# Fitting a minibinder to Cas5, side chain by side chain

The surface this binder covers is a patch of beta strands and neighboring loops on the CRISPR-associated protein Cas5/DevS, subtype MYXAN, from *Leptospira interrogans*. It mixes nonpolar side chains with charged ones, and offers exposed backbone for hydrogen bonding.

Target sequence: MDPLILYYEIPIASFRPYQSREYQDSYPVPPPSTLIGMSLSLCGLSMDHRKFFSSCEMCSAVADSNPARSTVLRRMRRLGDSGRDPKQRRPEYQELVTGIRGIVAYRGLPAELAKPMKTVLTTPEKIIRYGGLSLGESSFLVDVIRLFELPDTTQSNWSWLIPDMKGSLDLPVWIDINSSSLTSKMRFSFQSAEGIPENAWFKLRPS

Starting minibinder, 69 residues: MTIAEQYLAELQELLDEAGDEPELRQNIRNVMEVVRRMERAGMLTPAAQGFVDGYIQEFRDYIEALRRQ

Co-folded model of the target and the binder:
């Protein structure tokens, strides 16, 4: 079964936990749930179409498993702007990851997803440039997205996210838009390889 | 001058104007590092520049407000 492989570049992003409302550290990589949202948005499909991903397997990789991060303060306030006591106001911080190059791959995608996705990616004049989207409070810019084949003749190893109960990354893989308590997570570790390791594939499970 | 060099020069001017505001100064330096990282990655594209423009405008507004006090 030939996988459908996407390469993407995200110059700057903050991948925040779905339920957080305050200062947040970013996940170091785009979570699987974020990549599903990106794939749907590429096709102009709503999040109602997430259910079609439950019939396929997914995996992802990044070029750099330890990306550079910066904290930037947002919404710095002038004294008296709100009419409230200014000494009680706090700026919001945002952790930014920069320079992300990554891969997401699907195998067994139903035609309802595979066909629109291939159509958009083979007609570059129709590709929608997009200034930020994710489930929850995450935001990011996707500057490059295209069909991809492995092994890549111009890029060496990729750091693959491998499902691993003892892994250090605990990432959202499925988000229930109607109830955030039904968001499912999975643990991952990194494995370097030129091609897709068979143990990188996992099935999405609605919670 | 490259686009990154222009941003870094502009951010340096803001850093010089920030005076004795340690949180603002550190925030400006953090954005300078973001610019450097995006340039090294080859990703200081027009979309990413829009993010940098937004941070610069927030710094300008904050500094201007401090000067009115």
């Amino acid at each position: 079964m030939d996988p459908l492989i996407l390469y993407y570049e995200i110059p700057i992003a903050s991948f925040r936990p779905y339920q957080s409302r305050e200062y947040q550290d970013s996940y170091p990589v785009p979570p699987p749930s974020t990549l599903i949202g990106m794939s749907l948005s590429l096709c102009g499909l709503s999040m109602d179409h997430r259910k079609f991903f439950s019939s396929c397997e997914m995996c992802s990789a990044v070029a750099d498993s330890n990306p550079a991060r910066s904290t930037v303060l947002r919404r710095m306030r002038r004294l008296g702007d709100s009419g409230r006591d200014p000494k009680q106001r706090r700026p919001e911080y945002q952790e930014l990851v920069t320079g992300i190059r990554g891969i997401v791959a699907y195998r067994g995608l139903p035609a309802e997803l595979a066909k629109p996705m291939k159509t958009v990616l083979t007609t570059p004049e129709k590709i929608i440039r997009y200034g930020g989207l994710s489930l929850g409070e995450s935001s990011f810019l996707v500057d490059v997205i295209r069909l991809f084949e492995l092994p890549d003749t111009t890029q060496s190893n990729w750091s693959w996210l491998i499902p691993d109960m003892k892994g250090s990354l605990d990432l959202p893989v499925w988000i229930d838009i109607n109830s955030s308590s039904l968001t499912s997570k999975m643990r991952f570790s990194f494995q370097s390889a030129e091609g897709i390791p068979e143990n990188a594939w996992f099935k999405l499970r609605p919670s | 001058m490259t686009i990154a060099e222009q941003y870094l020069a502009e951010l340096q001017e803001l850093l010089d104007e920030a005076g004795d505001e340690p949180e603002l100064r550190q925030n400006i330096r953090n954005v300078m590092e973001v610019v450097r990282r995006m340039e090294r990655a080859g990703m200081l594209t027009p979309a990413a520049q829009g993010f940098v423009d937004g941070y610069i405008q927030e710094f300008r507004d904050y500094i201007e407000a401090l000067r009115r006090q």

The binder's second helix lies along target residues A68 to M76 and reaches P11 and R101. A short loop, carrying M43 and T45, leads into the third helix, where F51 meets the target's I12 and L141, and Y55 meets its V72, R74 and L96.

Each variant is compared with the parent sequence, meaning the best design up to that point. All structures and shifts in binding are computed, and none has been checked by experiment.

## 1. R37M and A48F

Together, R37M and A48F give a much lower predicted affinity. In the parent, R37 of helix 2 hydrogen bonds to target S70 and the R69 backbone, while A48 of helix 3 rests against target P11. Methionine cannot replace those bonds, and phenylalanine may be too large for alanine's place. The variant has no reliable modelled pose, and either substitution could be responsible.

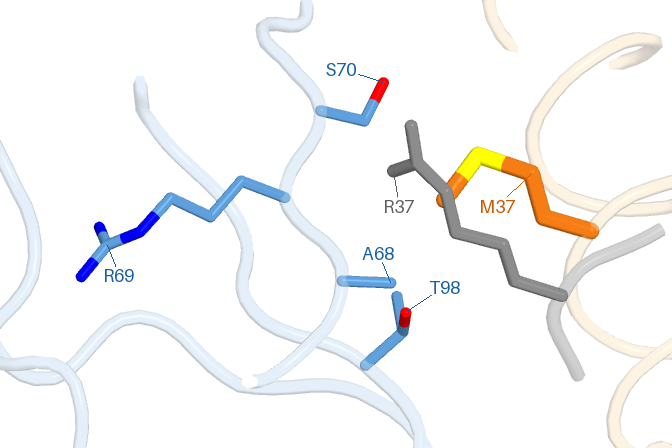
R37M, with the old side chain in gray, the new one in orange, and target residues A68, R69, S70 and T98 in blue. Only one of the repeated predictions is pictured each time, with dashes for its possible hydrogen bonds; some don't hold up in repeat predictions, and the text doesn't count them.

## 2. A47D

A47D underperforms in silico. The original alanine, in helix 3, only grazes target L141 and D143. Aspartate would bring a negative charge close to D143, so repulsion is plausible, although the variant cannot be placed confidently enough to show it.

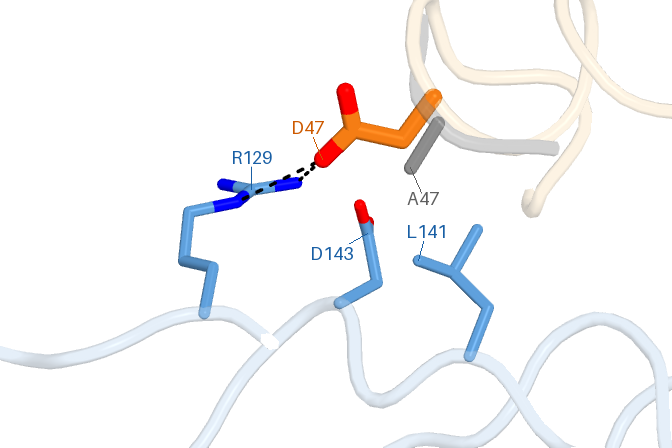
A47D beside target R129, L141 and D143.

## 3. M43K and F51M

M43K with F51M is predicted to destabilize the complex severely. The parent's M43 nestles among target E9, P11, G99 and R101, and F51 covers target I12 and L141. No dependable pose emerges for the variant, perhaps because lysine's charge is costly to bury, or because methionine lacks phenylalanine's broad ring.

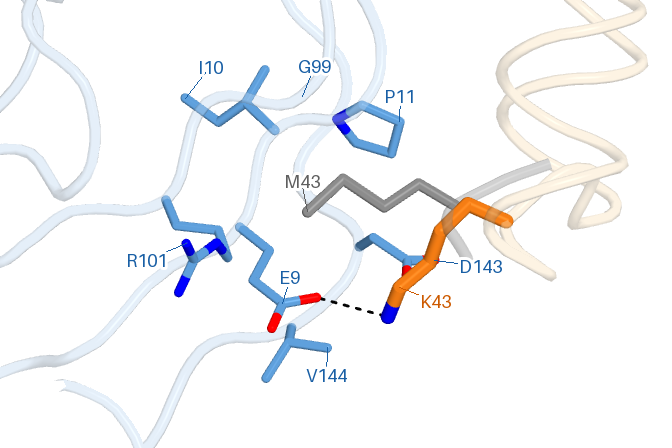
M43K among target E9, P11, G99 and R101.

## 4. E23D and E33A

E23D and E33A leave predicted affinity essentially unchanged. Both helix 2 positions are peripheral: before and after, residue 23 just brushes target L73 and residue 33 brushes target S70. There seems to be little to gain or lose, and the parent sequence stays.

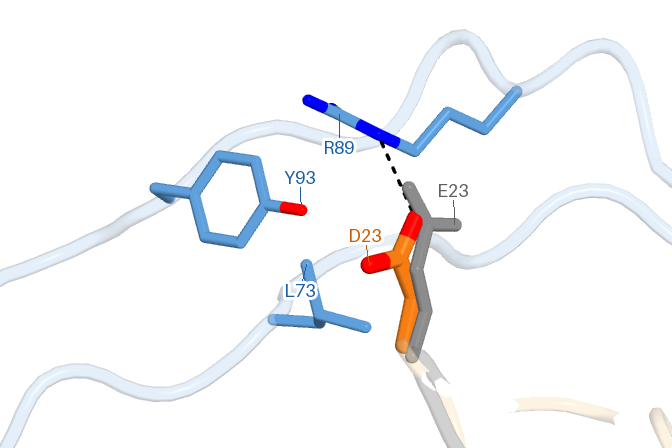
E23D near target L73, R89 and Y93.

## 5. L24Y and F51L

With L24Y and F51L, the modelled interface deteriorates. In the parent, L24 of helix 2 leans on target M76. Tyrosine may fit poorly there, or leucine may cover target I12 and L141 less fully than F51 does. The variant's placement is too uncertain to decide.

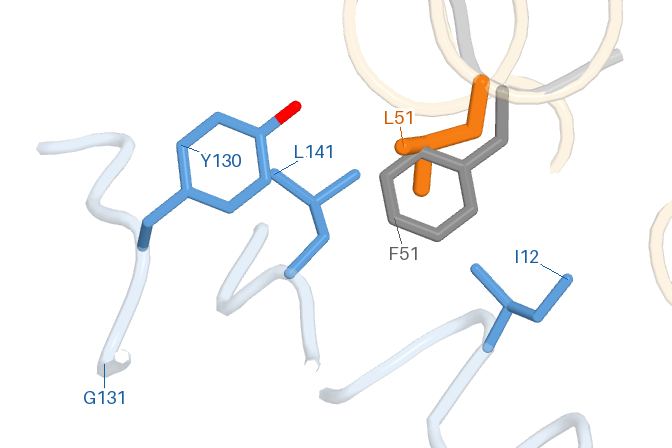
F51L with target I12, Y130, G131 and L141.

## 6. L24Y and M43V

Pairing L24Y with M43V sharply lowers predicted affinity. No trustworthy pose remains, but short, branched valine probably cannot reach as far toward target P11 and G99 as methionine. The drop exceeds that of the previous L24Y variant, which casts suspicion on position 43.

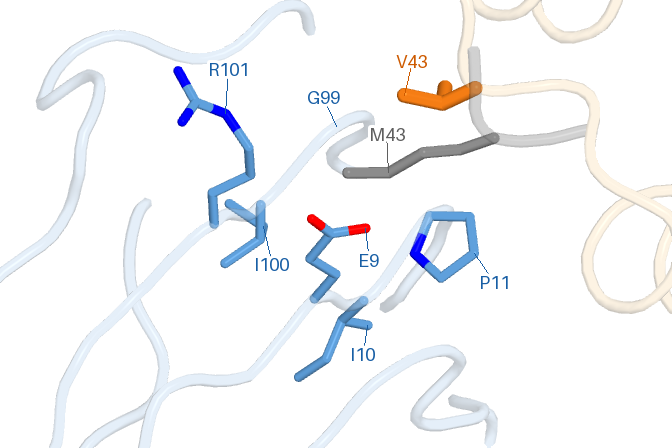
M43V facing target E9, P11, G99 and R101.

## 7. A41G

A41G is predicted to destabilize the complex. At the end of helix 2, A41 hydrogen bonds through its backbone to target R101. Glycine retains those backbone atoms but is more flexible and a poor helix former, so it may loosen the geometry behind the bond. Its own contacts cannot be assigned reliably.

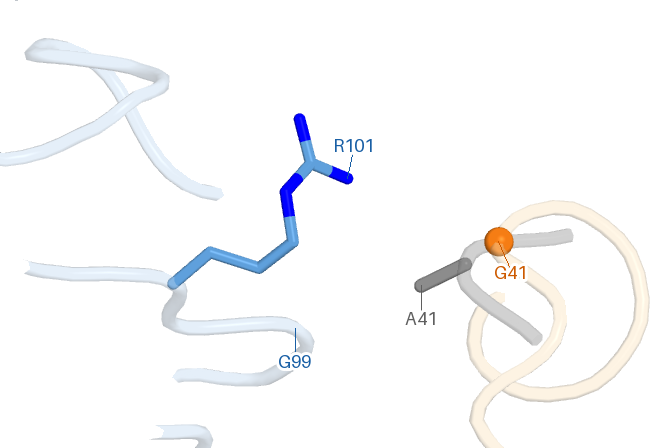
A41G next to target G99 and R101.

## 8. M43N

On its own, M43N underperforms by a wide margin in silico. Methionine's packing against target E9, P11, G99 and R101 gives way to an uncertain pose. Asparagine is shorter and polar, which suggests that this site depends on a long, nonpolar side chain.

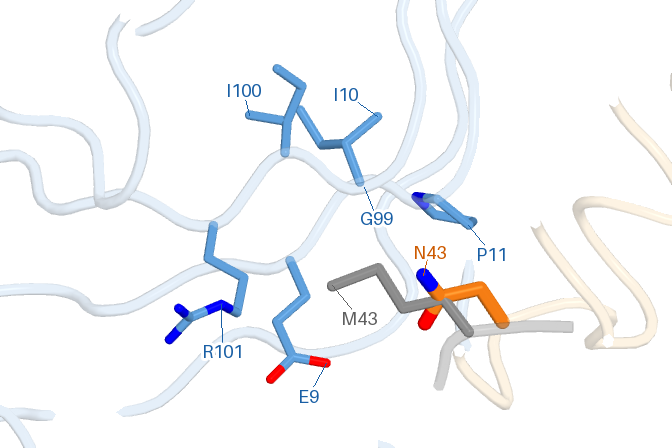
M43N amid target E9, P11, G99 and R101.

## 9. L24W and V34Y

Predicted affinity is far lower with L24W and V34Y. In the parent's helix 2, L24 contacts target M76, and V34 sits just within reach of target I12, S70, L96 and T98. Either large ring might hold the helix away from the surface, though there is no credible pose to confirm this.

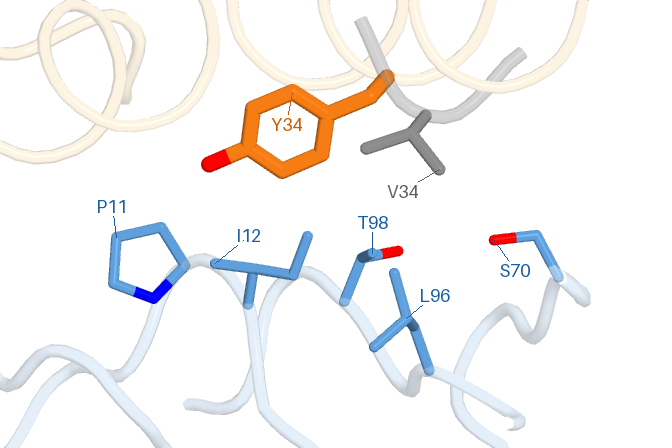
V34Y with target P11, I12, S70, L96 and T98.

## 10. M38L and A47S

With M38L and A47S, the modelled interface improves. In helix 2, M38 contacts target P11 and T98, whereas L38 contacts P11 and I12. S47 turns alanine's glancing approach into packing against target L141 and a hydrogen bond to D143. A small, neutral hydroxyl plausibly suits that acidic neighbor better than the aspartate of variant 2.

Elsewhere, binder N27 loses its packing with target V72, and Y55 with target L96. Both substitutions enter the parent sequence.

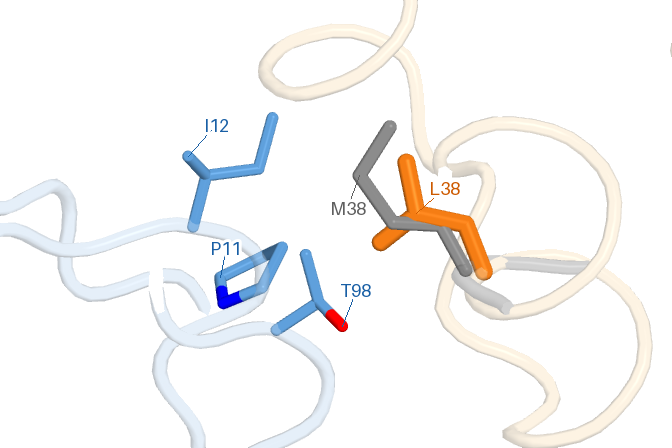
M38L beside target P11, I12 and T98.

## 11. Q26E and S47A

The variant carrying Q26E and S47A underperforms in silico. Position 26, in helix 2, has no lasting target contact in either form. Returning to alanine at 47 removes the hydrogen bond to target D143 and most of the contact with L141. That is the likelier cause, and binder N27 regaining target V72 does not make up the loss.

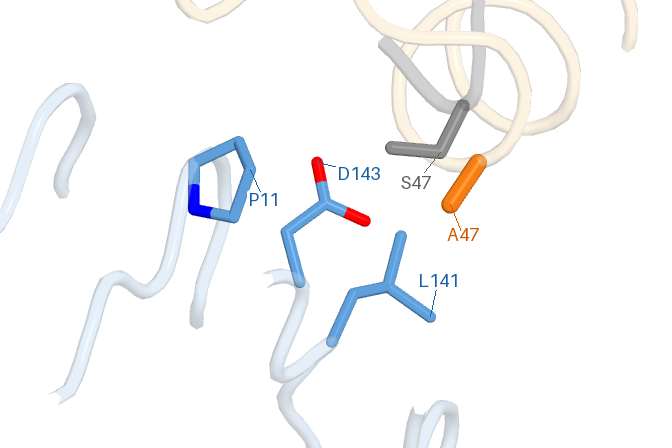
S47A near target P11, L141 and D143.

## 12. L38F and Q69I

L38F plus Q69I is predicted to destabilize the complex greatly. The parent's L38 fits against target P11 and I12, and its terminal Q69 lies on target L79. Phenylalanine may overcrowd leucine's site, but the pose is unresolved and the terminal substitution could also contribute.

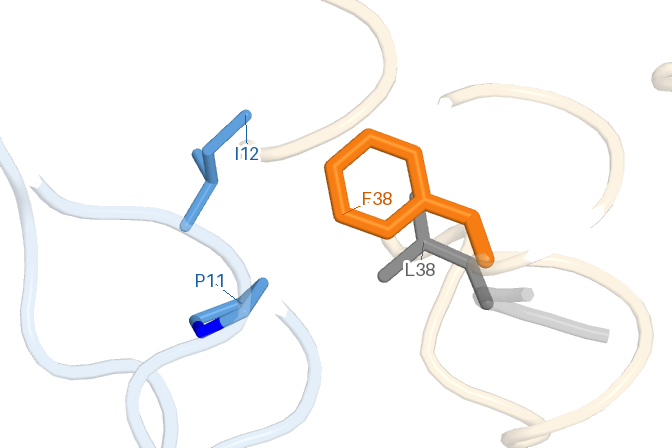
L38F against target P11 and I12.

## 13. R37T

R37T outperforms the parent in silico. Threonine keeps the contact with target A68 but gives up arginine's hydrogen bonds to S70 and the R69 backbone. Meanwhile, the backbone of binder N30 gains a hydrogen bond to target S70. The shorter side chain may let helix 2 settle more comfortably, and it has less flexibility to lose on binding. T37 is carried forward.

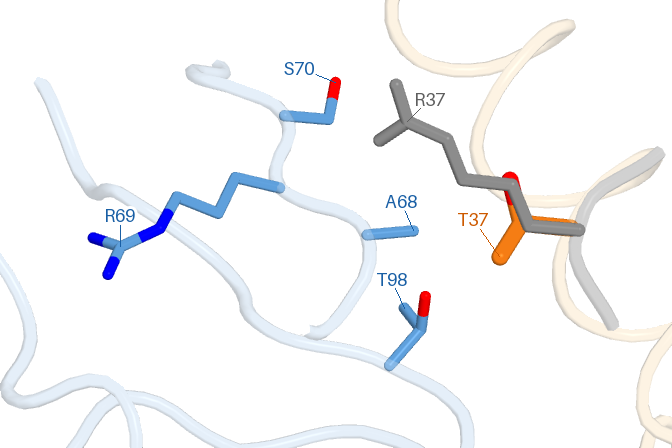
R37T alongside target A68, R69, S70 and T98.

## 14. T37N and Y62E

Predicted affinity is higher with T37N and Y62E. N37 retains target A68, adds T98 and hydrogen bonds to S70. In helix 3, position 62 trades tyrosine's packing against target M76, R77 and R78 for a salt bridge with R75.

Binder N30 also gains packing with target T71, while L24 and F59 lose target M76, and L38 loses target I12. The new polar pairings may outweigh those losses, but neither substitution can take the credit alone. Both join the parent sequence.

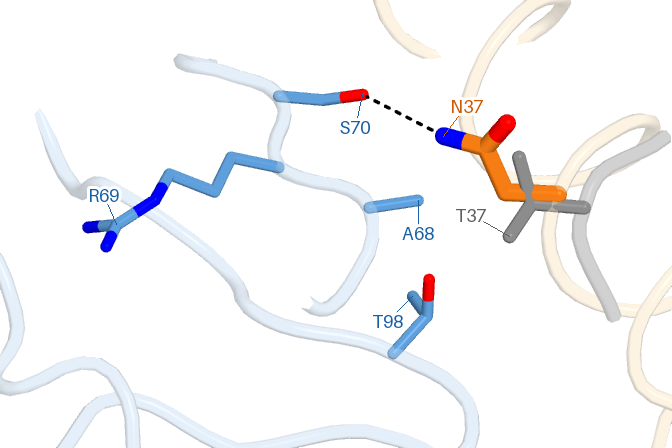
T37N with target A68, R69, S70 and T98.

## 15. V34L and Y55K

V34L with Y55K performs about as well as the parent in silico. Leucine makes firmer contact than valine with target I12 and L96. K55 keeps target V72 but exchanges tyrosine's packing against R74 for a hydrogen bond to the L73 backbone. Binder N27 loses its own bond to that backbone, and E62 loses its salt bridge. Gains and losses may cancel, and neither substitution is kept.

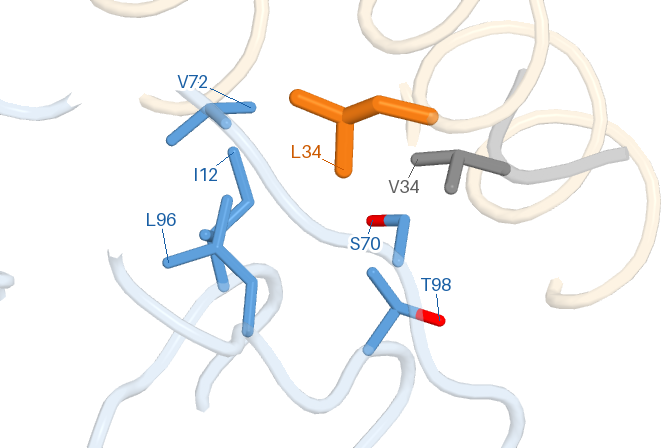
V34L among target I12, S70, V72, L96 and T98.

## 16. G42D and M43Y

The modelled interface deteriorates markedly with G42D and M43Y. Tyrosine keeps methionine's neighbors and even adds a hydrogen bond to target E9, while D42 loses glycine's faint contact with target R101. Binder A41 no longer bonds to R101, and the E62 salt bridge disappears. Adding a ring or removing glycine's backbone freedom may distort the loop.

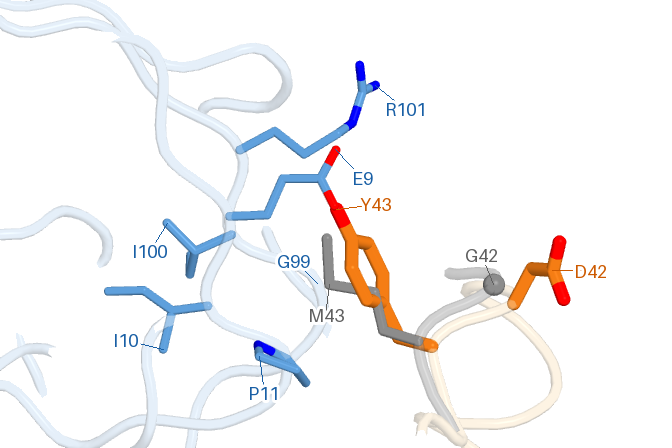
M43Y and G42D near target E9, P11, G99 and R101.

## 17. V34Q and D61W

V34Q and D61W bring a steep fall in predicted affinity. Q34 replaces valine's light contacts with a hydrogen bond to target S70 and packing against L96. Position 61, in helix 3, has no stable target contact before or after, but its neighbor E62 loses target R75. Partly burying a polar amide could be costly, though the contacts do not clearly explain so large a drop.

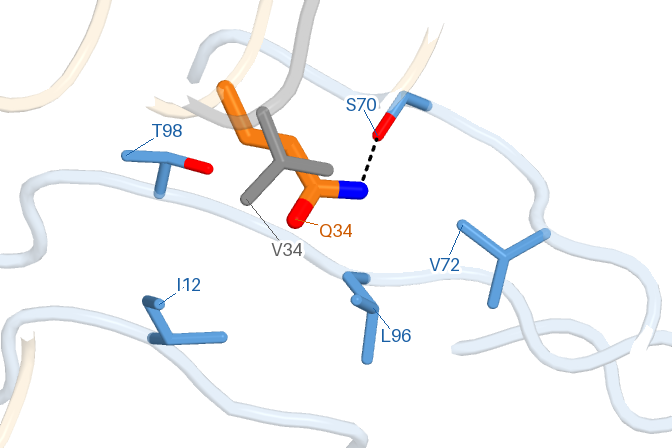
V34Q facing target I12, S70, V72, L96 and T98.

## 18. V34R and T45V

V34R combined with T45V underperforms heavily in silico. Arginine reaches target I12, L96 and T98 and hydrogen bonds to S70, but puts a charge in largely nonpolar surroundings. In the loop, V45 touches target D143 without the hydroxyl that lets threonine bond to it. The E62 salt bridge is lost too, and any of these changes could contribute.

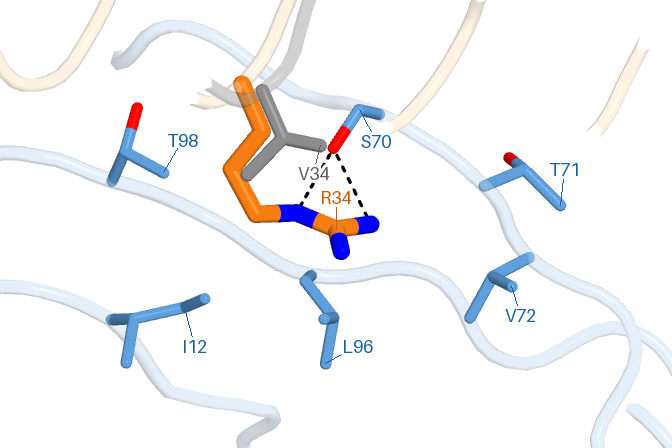
V34R beside target I12, S70, L96 and T98.

## What this target wants from a binder

The best design is variant 14, which carries R37N, M38L, A47S and Y62E relative to the start and has a much higher predicted affinity.

Final sequence: MTIAEQYLAELQELLDEAGDEPELRQNIRNVMEVVRNLERAGMLTPSAQGFVDGYIQEFRDEIEALRRQ

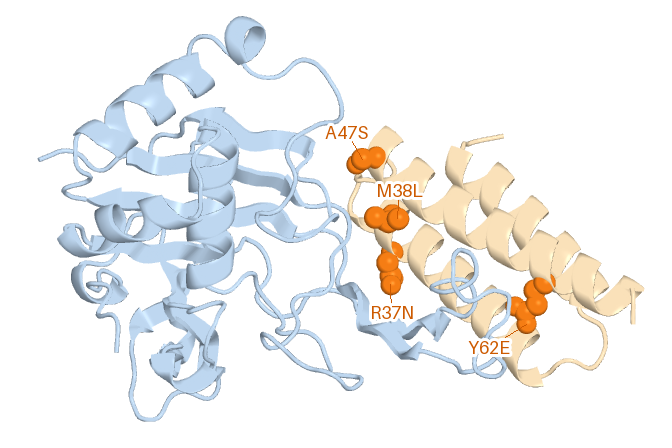
The whole final complex, with the target in pale blue, the binder in pale orange, and side chains that differ from the start as orange spheres.

The predictions favor a closely fitted nonpolar center, with binder M43 and L38 against target P11, and F51 against target I12, L96 and F140. Methionine at 43 has the strongest support, since every variant replacing it fares far worse. Nearby, alanine at 41 is preferred to glycine.

Around that center, they favor compact, neutral hydrogen bonders: T45 and S47 for target D143, and N37 for target S70. Threonine at 37 also beats arginine, even without that bond. The design keeps N27 and N30 bonded to the target's strand backbone and Y55 against target V72 and R74, while the acidic E23 and E62 pair with target R75, although no variant isolates these contributions.

The predictions argue against an acid at 47 or a short, polar residue at 43. More tentatively, because the evidence comes from paired substitutions, they discourage aromatic rings at 24, 38, 43 and 48, and favor valine or leucine at 34 over tyrosine, glutamine or arginine. An added hydrogen bond appears to help only when the side chain making it also suits its surroundings in size and polarity.